Target, a LytTR family transcriptional regulator DNA-binding domain-containing protein from Prevotellaceae (possibly a single domain of it): MYRTCQCTTDDIVFVQADGNYSDVYLFNGKPHKMTFKLKFFEDAFLQLQYNFFIRVGKSLIVNKKYIYVINISTQELLLSGSRLSVEFKLRASKDALKELKDQI

Starting binder, a 119-residue nanobody numbered sequentially along its chain: QVQLVESGGGLVQAGGSLRLSCAASGYTSSINEMGWYRQAPGKERELVAGISVVIGLPYYADSVKGRFTISRDNAKNTVYLQMNSLKPEDTAVYYCAAILRENLDTPYWGQGTQVTVSS

Backbone model:
Amino acid sequence: MYRTCQCTTDDIVFVQADGNYSDVYLFNGKPHKMTFKLKFFEDAFLQLQYNFFIRVGKSLIVNKKYIYVINISTQELLLSGSRLSVEFKLRASKDALKELKDQI
Amino acid sequence: QVQLVESGGGLVQAGGSLRLSCAASGYTSSINEMGWYRQAPGKERELVAGISVVIGLPYYADSVKGRFTISRDNAKNTVYLQMNSLKPEDTAVYYCAAILRENLDTPYWGQGTQVTVSS
């Protein structure tokens, strides 16, 4: 119980807005739906000593450690890594992906 | 079902500090989030600070950032709200809330604890 309730920011792959909720996706592919909006997470991550989280468009915050492919022409963002149980294929606008590419 | 018991409220001078506690009991394994809300007379209840049980990241309303700190003792199912640099505008009944995974729309509420900040 004690250890299973603690996770590190390395366990978080991305956060996706869902109306008044946010879905937090972890390394094992499981989402955790939270009643906090995306801005809550953006503000919380800014307080970290090392912030690897980047806002992508209006609906996503991604952990840049897991960015594998940015395909602007197909509007796809692939998240992967050796610690992830699954790969995540996300969609974002061309402008959002172009801005993301300039930051990494 | 979950029971929430708040403590730590009281009367304090402006600039002072208080620490609120909220102990959760009952079916606590499904708690998804815990937090603090407050309600001043004639105003709507507003979120002050929250924390995810799984992720542990805290959240604060703009009006309390830098002054209030929420924390949680996972082993005790207890959340704390450290309130520093208190202002008369912080005067309110403070309510603990818990949100269960099975029903994100219906918080469980504590009885509330009065915080009064005198100038």

The site comprised the target's strand residues Y21 and H32 to M34, loop residues T35 and F36, a helical stretch from F40 to F45, and a patch around C7. In the starting model, binder N32 and E33 in CDR1 hydrogen-bonded to the backbone of target K33 and T35, respectively. CDR2 lay over a largely hydrophobic surface, CDR3 reached target Y21, K33 and T35, and framework K65 formed a salt bridge with target D43. All structures and effects on binding described here came from computation, and none was measured. Each variant was compared with the template, meaning the best design up to that point.

The first variant combined I55→H and L57→V in CDR2, and computed binding went down sharply. In the template, I55 had rested against target C7 and V24, and L57 against target A44 and F45. The variant could not be placed reliably on the target. A polar ring and a shortened side chain may each have suited this hydrophobic surface poorly, but their effects could not be separated.

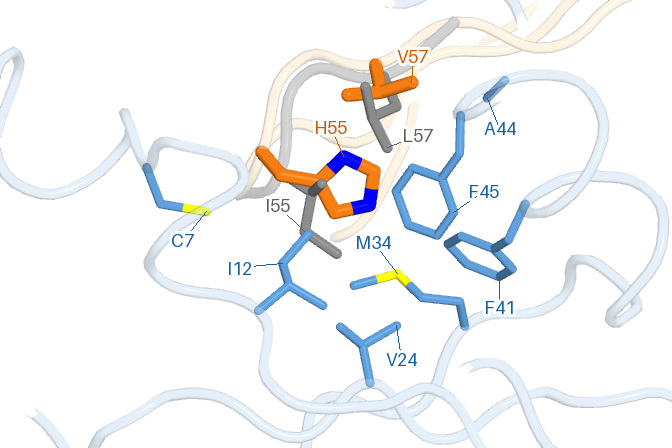
I55→H and L57→V, overlaid on the template pose near target C7, V24, A44 and F45, with old side chains gray, new ones orange and target residues blue. In every panel, a dashed line is a polar contact in that particular model; the text goes by what most predictions agree on, which may be fewer bonds.

N32→F together with I55→M was predicted to impair binding severely, leaving no dependable model of the complex. Phenylalanine has no side-chain group to match the hydrogen bonding of asparagine beside the target K33 backbone. Methionine kept position 55 hydrophobic but was longer and more flexible than isoleucine. Either mutation could have been responsible, and the template was retained.

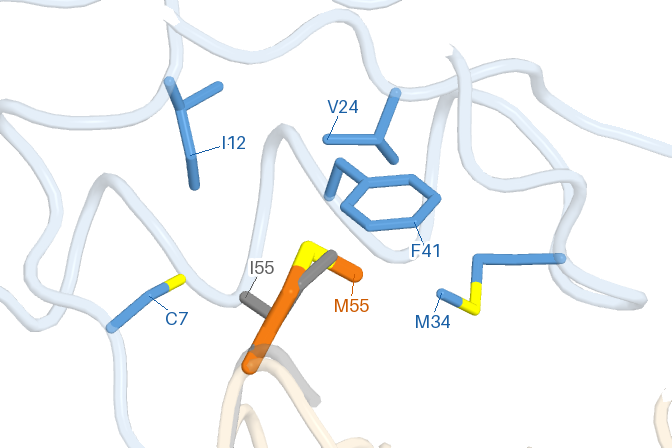
I55→M overlaid on the template pose, with target C7, I12, V24, M34 and F41.

The CDR3 mutation L104→Q was expected to reduce affinity greatly. Binder L104 had packed against target Y21, K33 and T35, whereas the glutamine variant had no well-defined binding mode. An aromatic ring, the hydrocarbon stem of a lysine and a threonine methyl can together form a nonpolar seat, which an amide would probably fill less well.

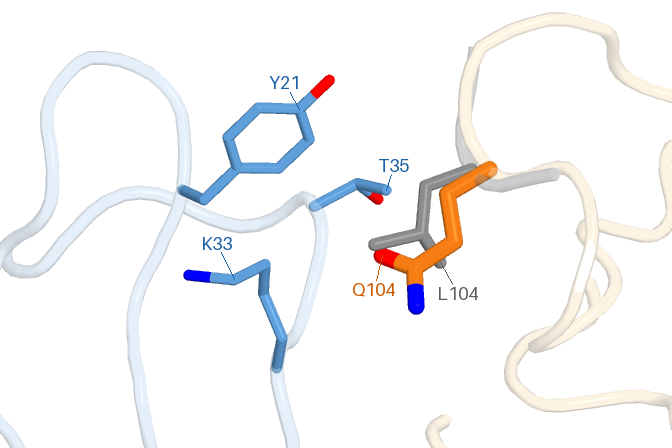
L104→Q overlaid on the template pose beside target Y21, K33 and T35.

With E33→D in CDR1, computed binding fell steeply. Binder E33 had lain along target M34, T35 and F36 and hydrogen-bonded to both the backbone and side chain of T35. No reliable pose emerged with aspartate. Because the charge was unchanged and the side chain only one methylene shorter, reach appeared to matter here.

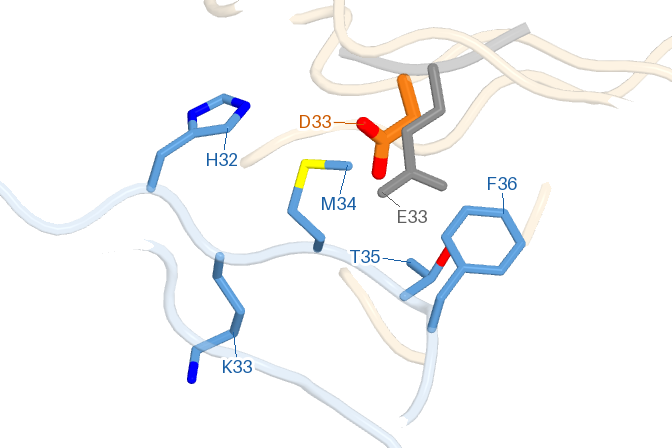
E33→D beside the target segment from H32 to F36.

Pairing E33→Y with D105→G was predicted to impair binding heavily, and the position of the nanobody became uncertain. Tyrosine replaced the carboxylate at target T35 with a bulky ring, while glycine removed the CDR3 side chain that had hydrogen-bonded to target Y21. The result was consistent with a need for glutamate at 33, although both mutations may have contributed.

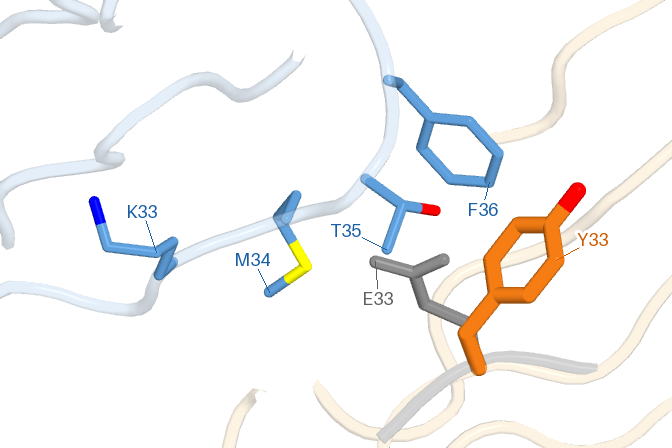
E33→Y overlaid on the template pose, with target K33, M34, T35 and F36.

L104→T was expected to reduce affinity markedly and gave no trustworthy pose. Threonine is shorter and more polar than leucine and presumably could not cover target Y21, K33 and T35 in the same way. The starting design remained the template.

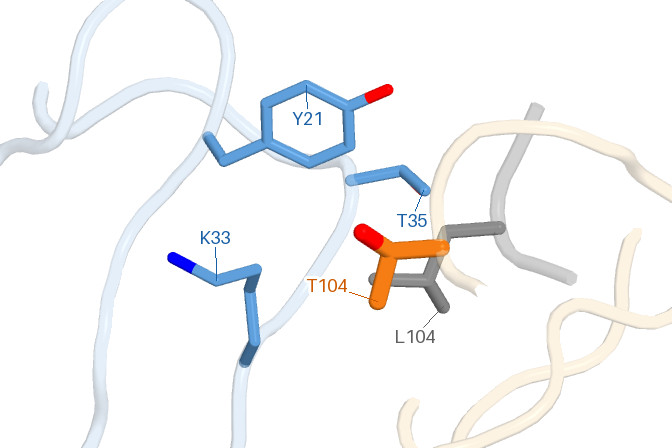
L104→T next to target Y21, K33 and T35.

For Y59→A in CDR2, computed binding went up. Alanine packed against target F36 and F40, just as tyrosine had, so the contacts alone did not explain the gain. Possibly the large ring had crowded these phenylalanines and a methyl group allowed a closer approach. This variant became the template.

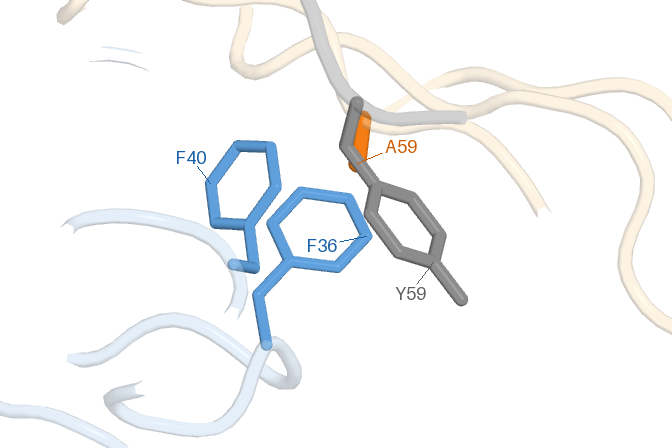
Y59→A facing target F36 and F40.

A59→G left computed binding essentially unchanged. Glycine lost the packing on target F36 and only grazed F40. This suggested that the earlier benefit had come more from removing tyrosine than from contacts made by alanine. The template kept A59.

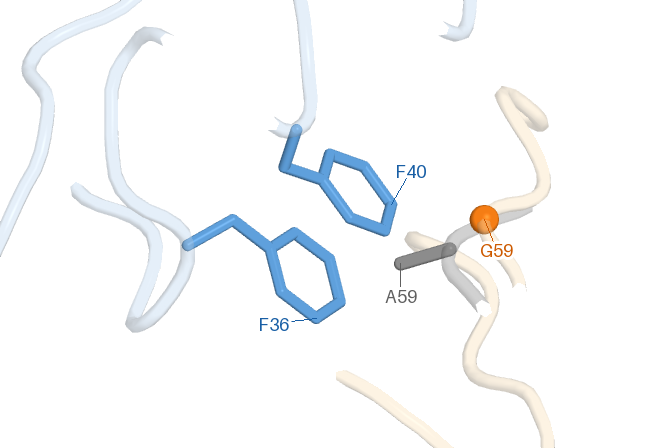
A59→G with target F36 and F40.

The CDR2 pair V54→T and L57→Y was predicted to impair binding strongly, with no convincing arrangement of the two proteins. Threonine put a hydroxyl where valine had packed on target H32, and tyrosine introduced a large ring where leucine had met target A44 and F45. Added polarity or crowding could have been the cause. Both variants that altered L57 had fared badly, but each carried a second mutation.

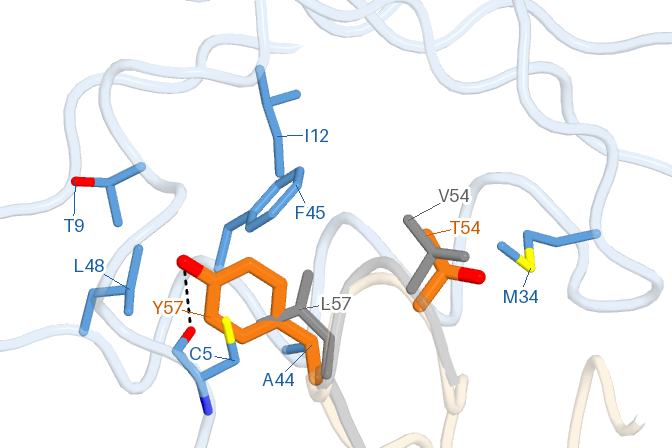
V54→T and L57→Y among target residues including T9, M34, A44, F45 and L48.

S52→V, also in CDR2, was expected to enhance affinity substantially. Serine had contacted only target M34, whereas valine packed against M34, F36, F40 and F41. A branched hydrophobic group probably filled a space in this methionine and phenylalanine cluster that a small polar residue had left open. Neighboring contacts shifted as well: binder N32 gained packing on target M34, I55 moved away from target V24 to lie against C7 and T8, and V54 lost its contact with target H32. V52 was carried forward alongside A59.

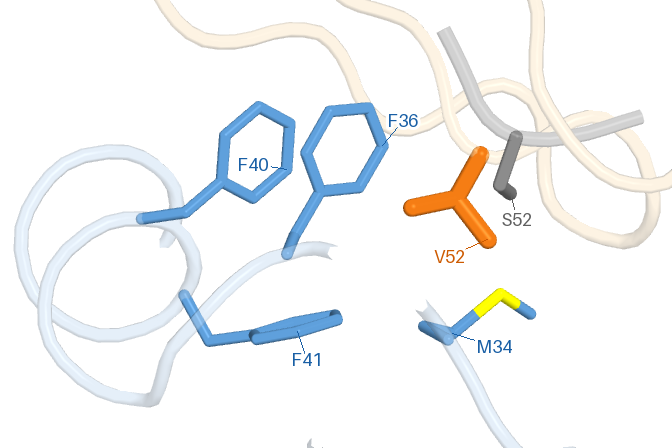
S52→V with target M34, F36, F40 and F41.

When I55→V was combined with I99→V in CDR3, computed binding went up. V55 kept the packing of isoleucine on target C7, T8 and I12, while V99 only brushed target T35, against which I99 had packed. Binder V54 also regained its contact with target H32. Slightly less bulk may have let CDR2 settle better, although this variant alone could not assign the gain. Both mutations entered the template.

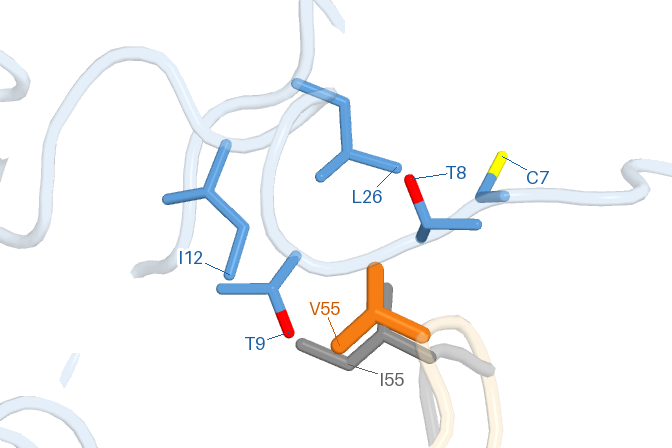
I55→V near target C7, T8, T9, I12 and L26.

N32→Q had no appreciable effect on predicted affinity. Glutamine preserved both the hydrogen bond to the target K33 backbone and the packing on target M34. This position evidently tolerated an extra methylene, in contrast to its neighbor at 33. N32 was retained.

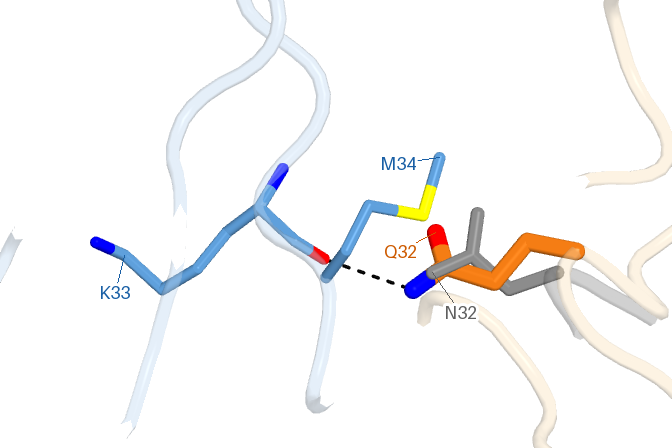
N32→Q beside target K33 and M34.

V55→L with D105→S was predicted to impair binding. Leucine contacted the same target residues as valine, namely C7, T8 and I12. Serine, however, made only marginal contact with target Y21, to which aspartate had hydrogen-bonded. Loss of that bond was a plausible cause, as was the greater bulk at 55, and neither mutation was kept.

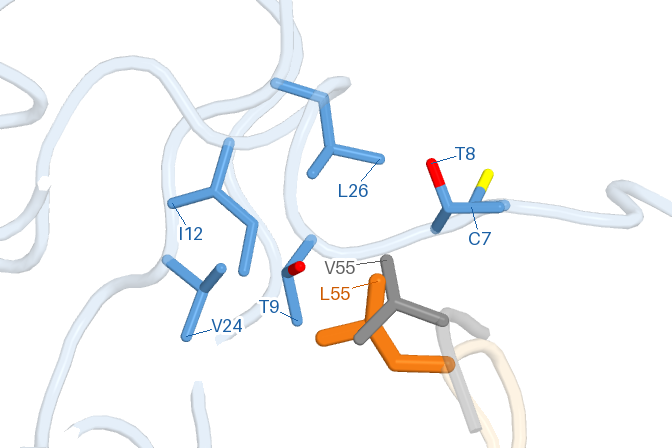
V55→L among target C7, T8, T9, I12, V24 and L26.

The reversion V55→I was expected to reduce affinity. Packing on target C7, T8 and I12 persisted, so the contacts offered no direct explanation. Because V99 stayed in place, this variant isolated position 55 and showed that valine was favored there in this template, perhaps because space was tight. Any benefit from I99→V remained unproven.

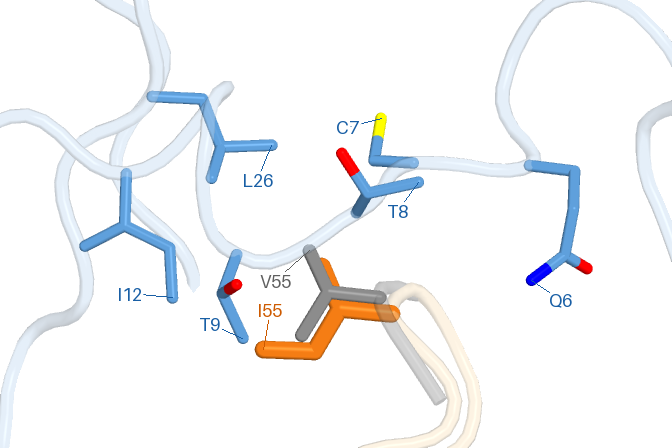
V55→I with target residues including C7, T8, I12 and L26.

With M34→Y in CDR1 and V54→I in CDR2, computed binding stayed about level. Binder M34 had made no persistent contact with the target, and tyrosine only skimmed target F36. I54 kept the packing on target H32 and added a main-chain hydrogen bond with target C7, but the salt bridge between binder K65 and target D43 disappeared. These changes may have offset one another, and the template was unchanged.

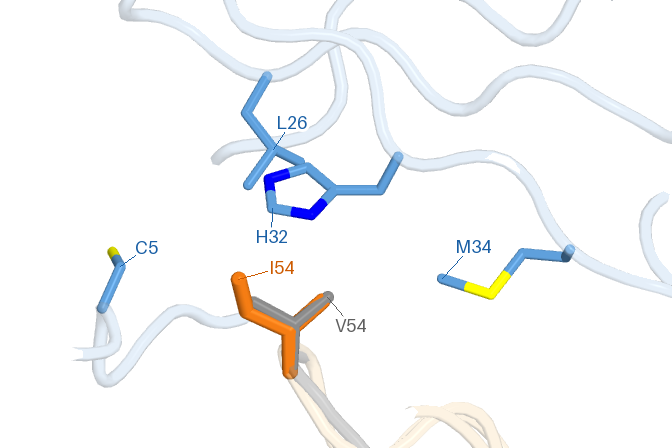
V54→I with target C5, L26, H32 and M34.

G50→S in CDR2 together with L104→G was predicted to impair binding drastically, and no stable placement was found. Binder G50 had sat at the edge of target F36 and F40, where serine added bulk and polarity. Glycine at 104 removed the side chain covering target Y21, K33 and T35. Given the earlier results at 104, that loss could have sufficed, so the effect of S50 was unresolved.

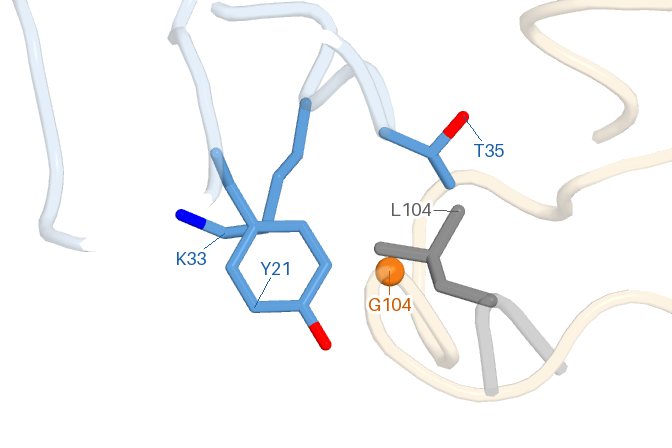
L104→G beside target Y21, K33 and T35.

The best design overall carried S52→V, I55→V, Y59→A and I99→V. Its interface was modelled with confidence, and its predicted binding was far better than that of the starting nanobody.

Final sequence: QVQLVESGGGLVQAGGSLRLSCAASGYTSSINEMGWYRQAPGKERELVAGIVVVVGLPAYADSVKGRFTISRDNAKNTVYLQMNSLKPEDTAVYYCAAVLRENLDTPYWGQGTQVTVSS

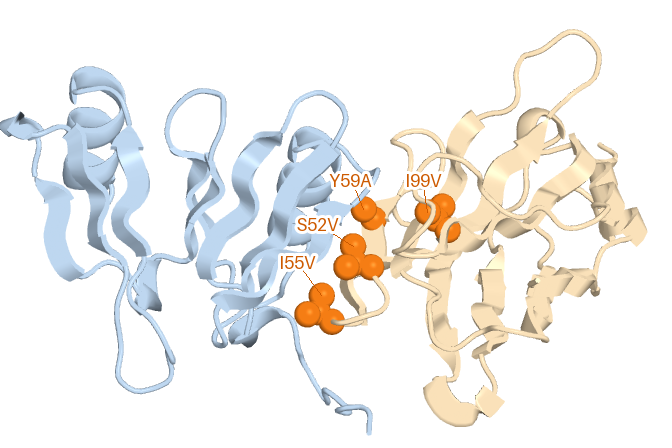
The final complex, with the target pale blue, the binder pale orange and side chains that differ from the start as orange spheres.

Overall, the predictions favored compact hydrophobic side chains in CDR2. Valine at binder position 52, against target M34, F36, F40 and F41, gave the largest gain. Valine was preferred to isoleucine at 55, against target C7, T8 and I12, and alanine or glycine suited 59 beside target F40. L57, which finally packed on target T9, F41, A44 and F45, was worth keeping, although it was never mutated alone.

Outside CDR2, the predictions favored glutamate at binder position 33 for hydrogen bonding to target T35, and leucine at 104 against target Y21, K33 and T35. Either asparagine or glutamine served at 32, facing the target K33 backbone. Support for D105, the partner of target Y21, came only from double mutants. The clearest things to avoid were shortening E33, making 104 polar, leaving serine at 52, and adding bulk at 55 or a large ring at 59.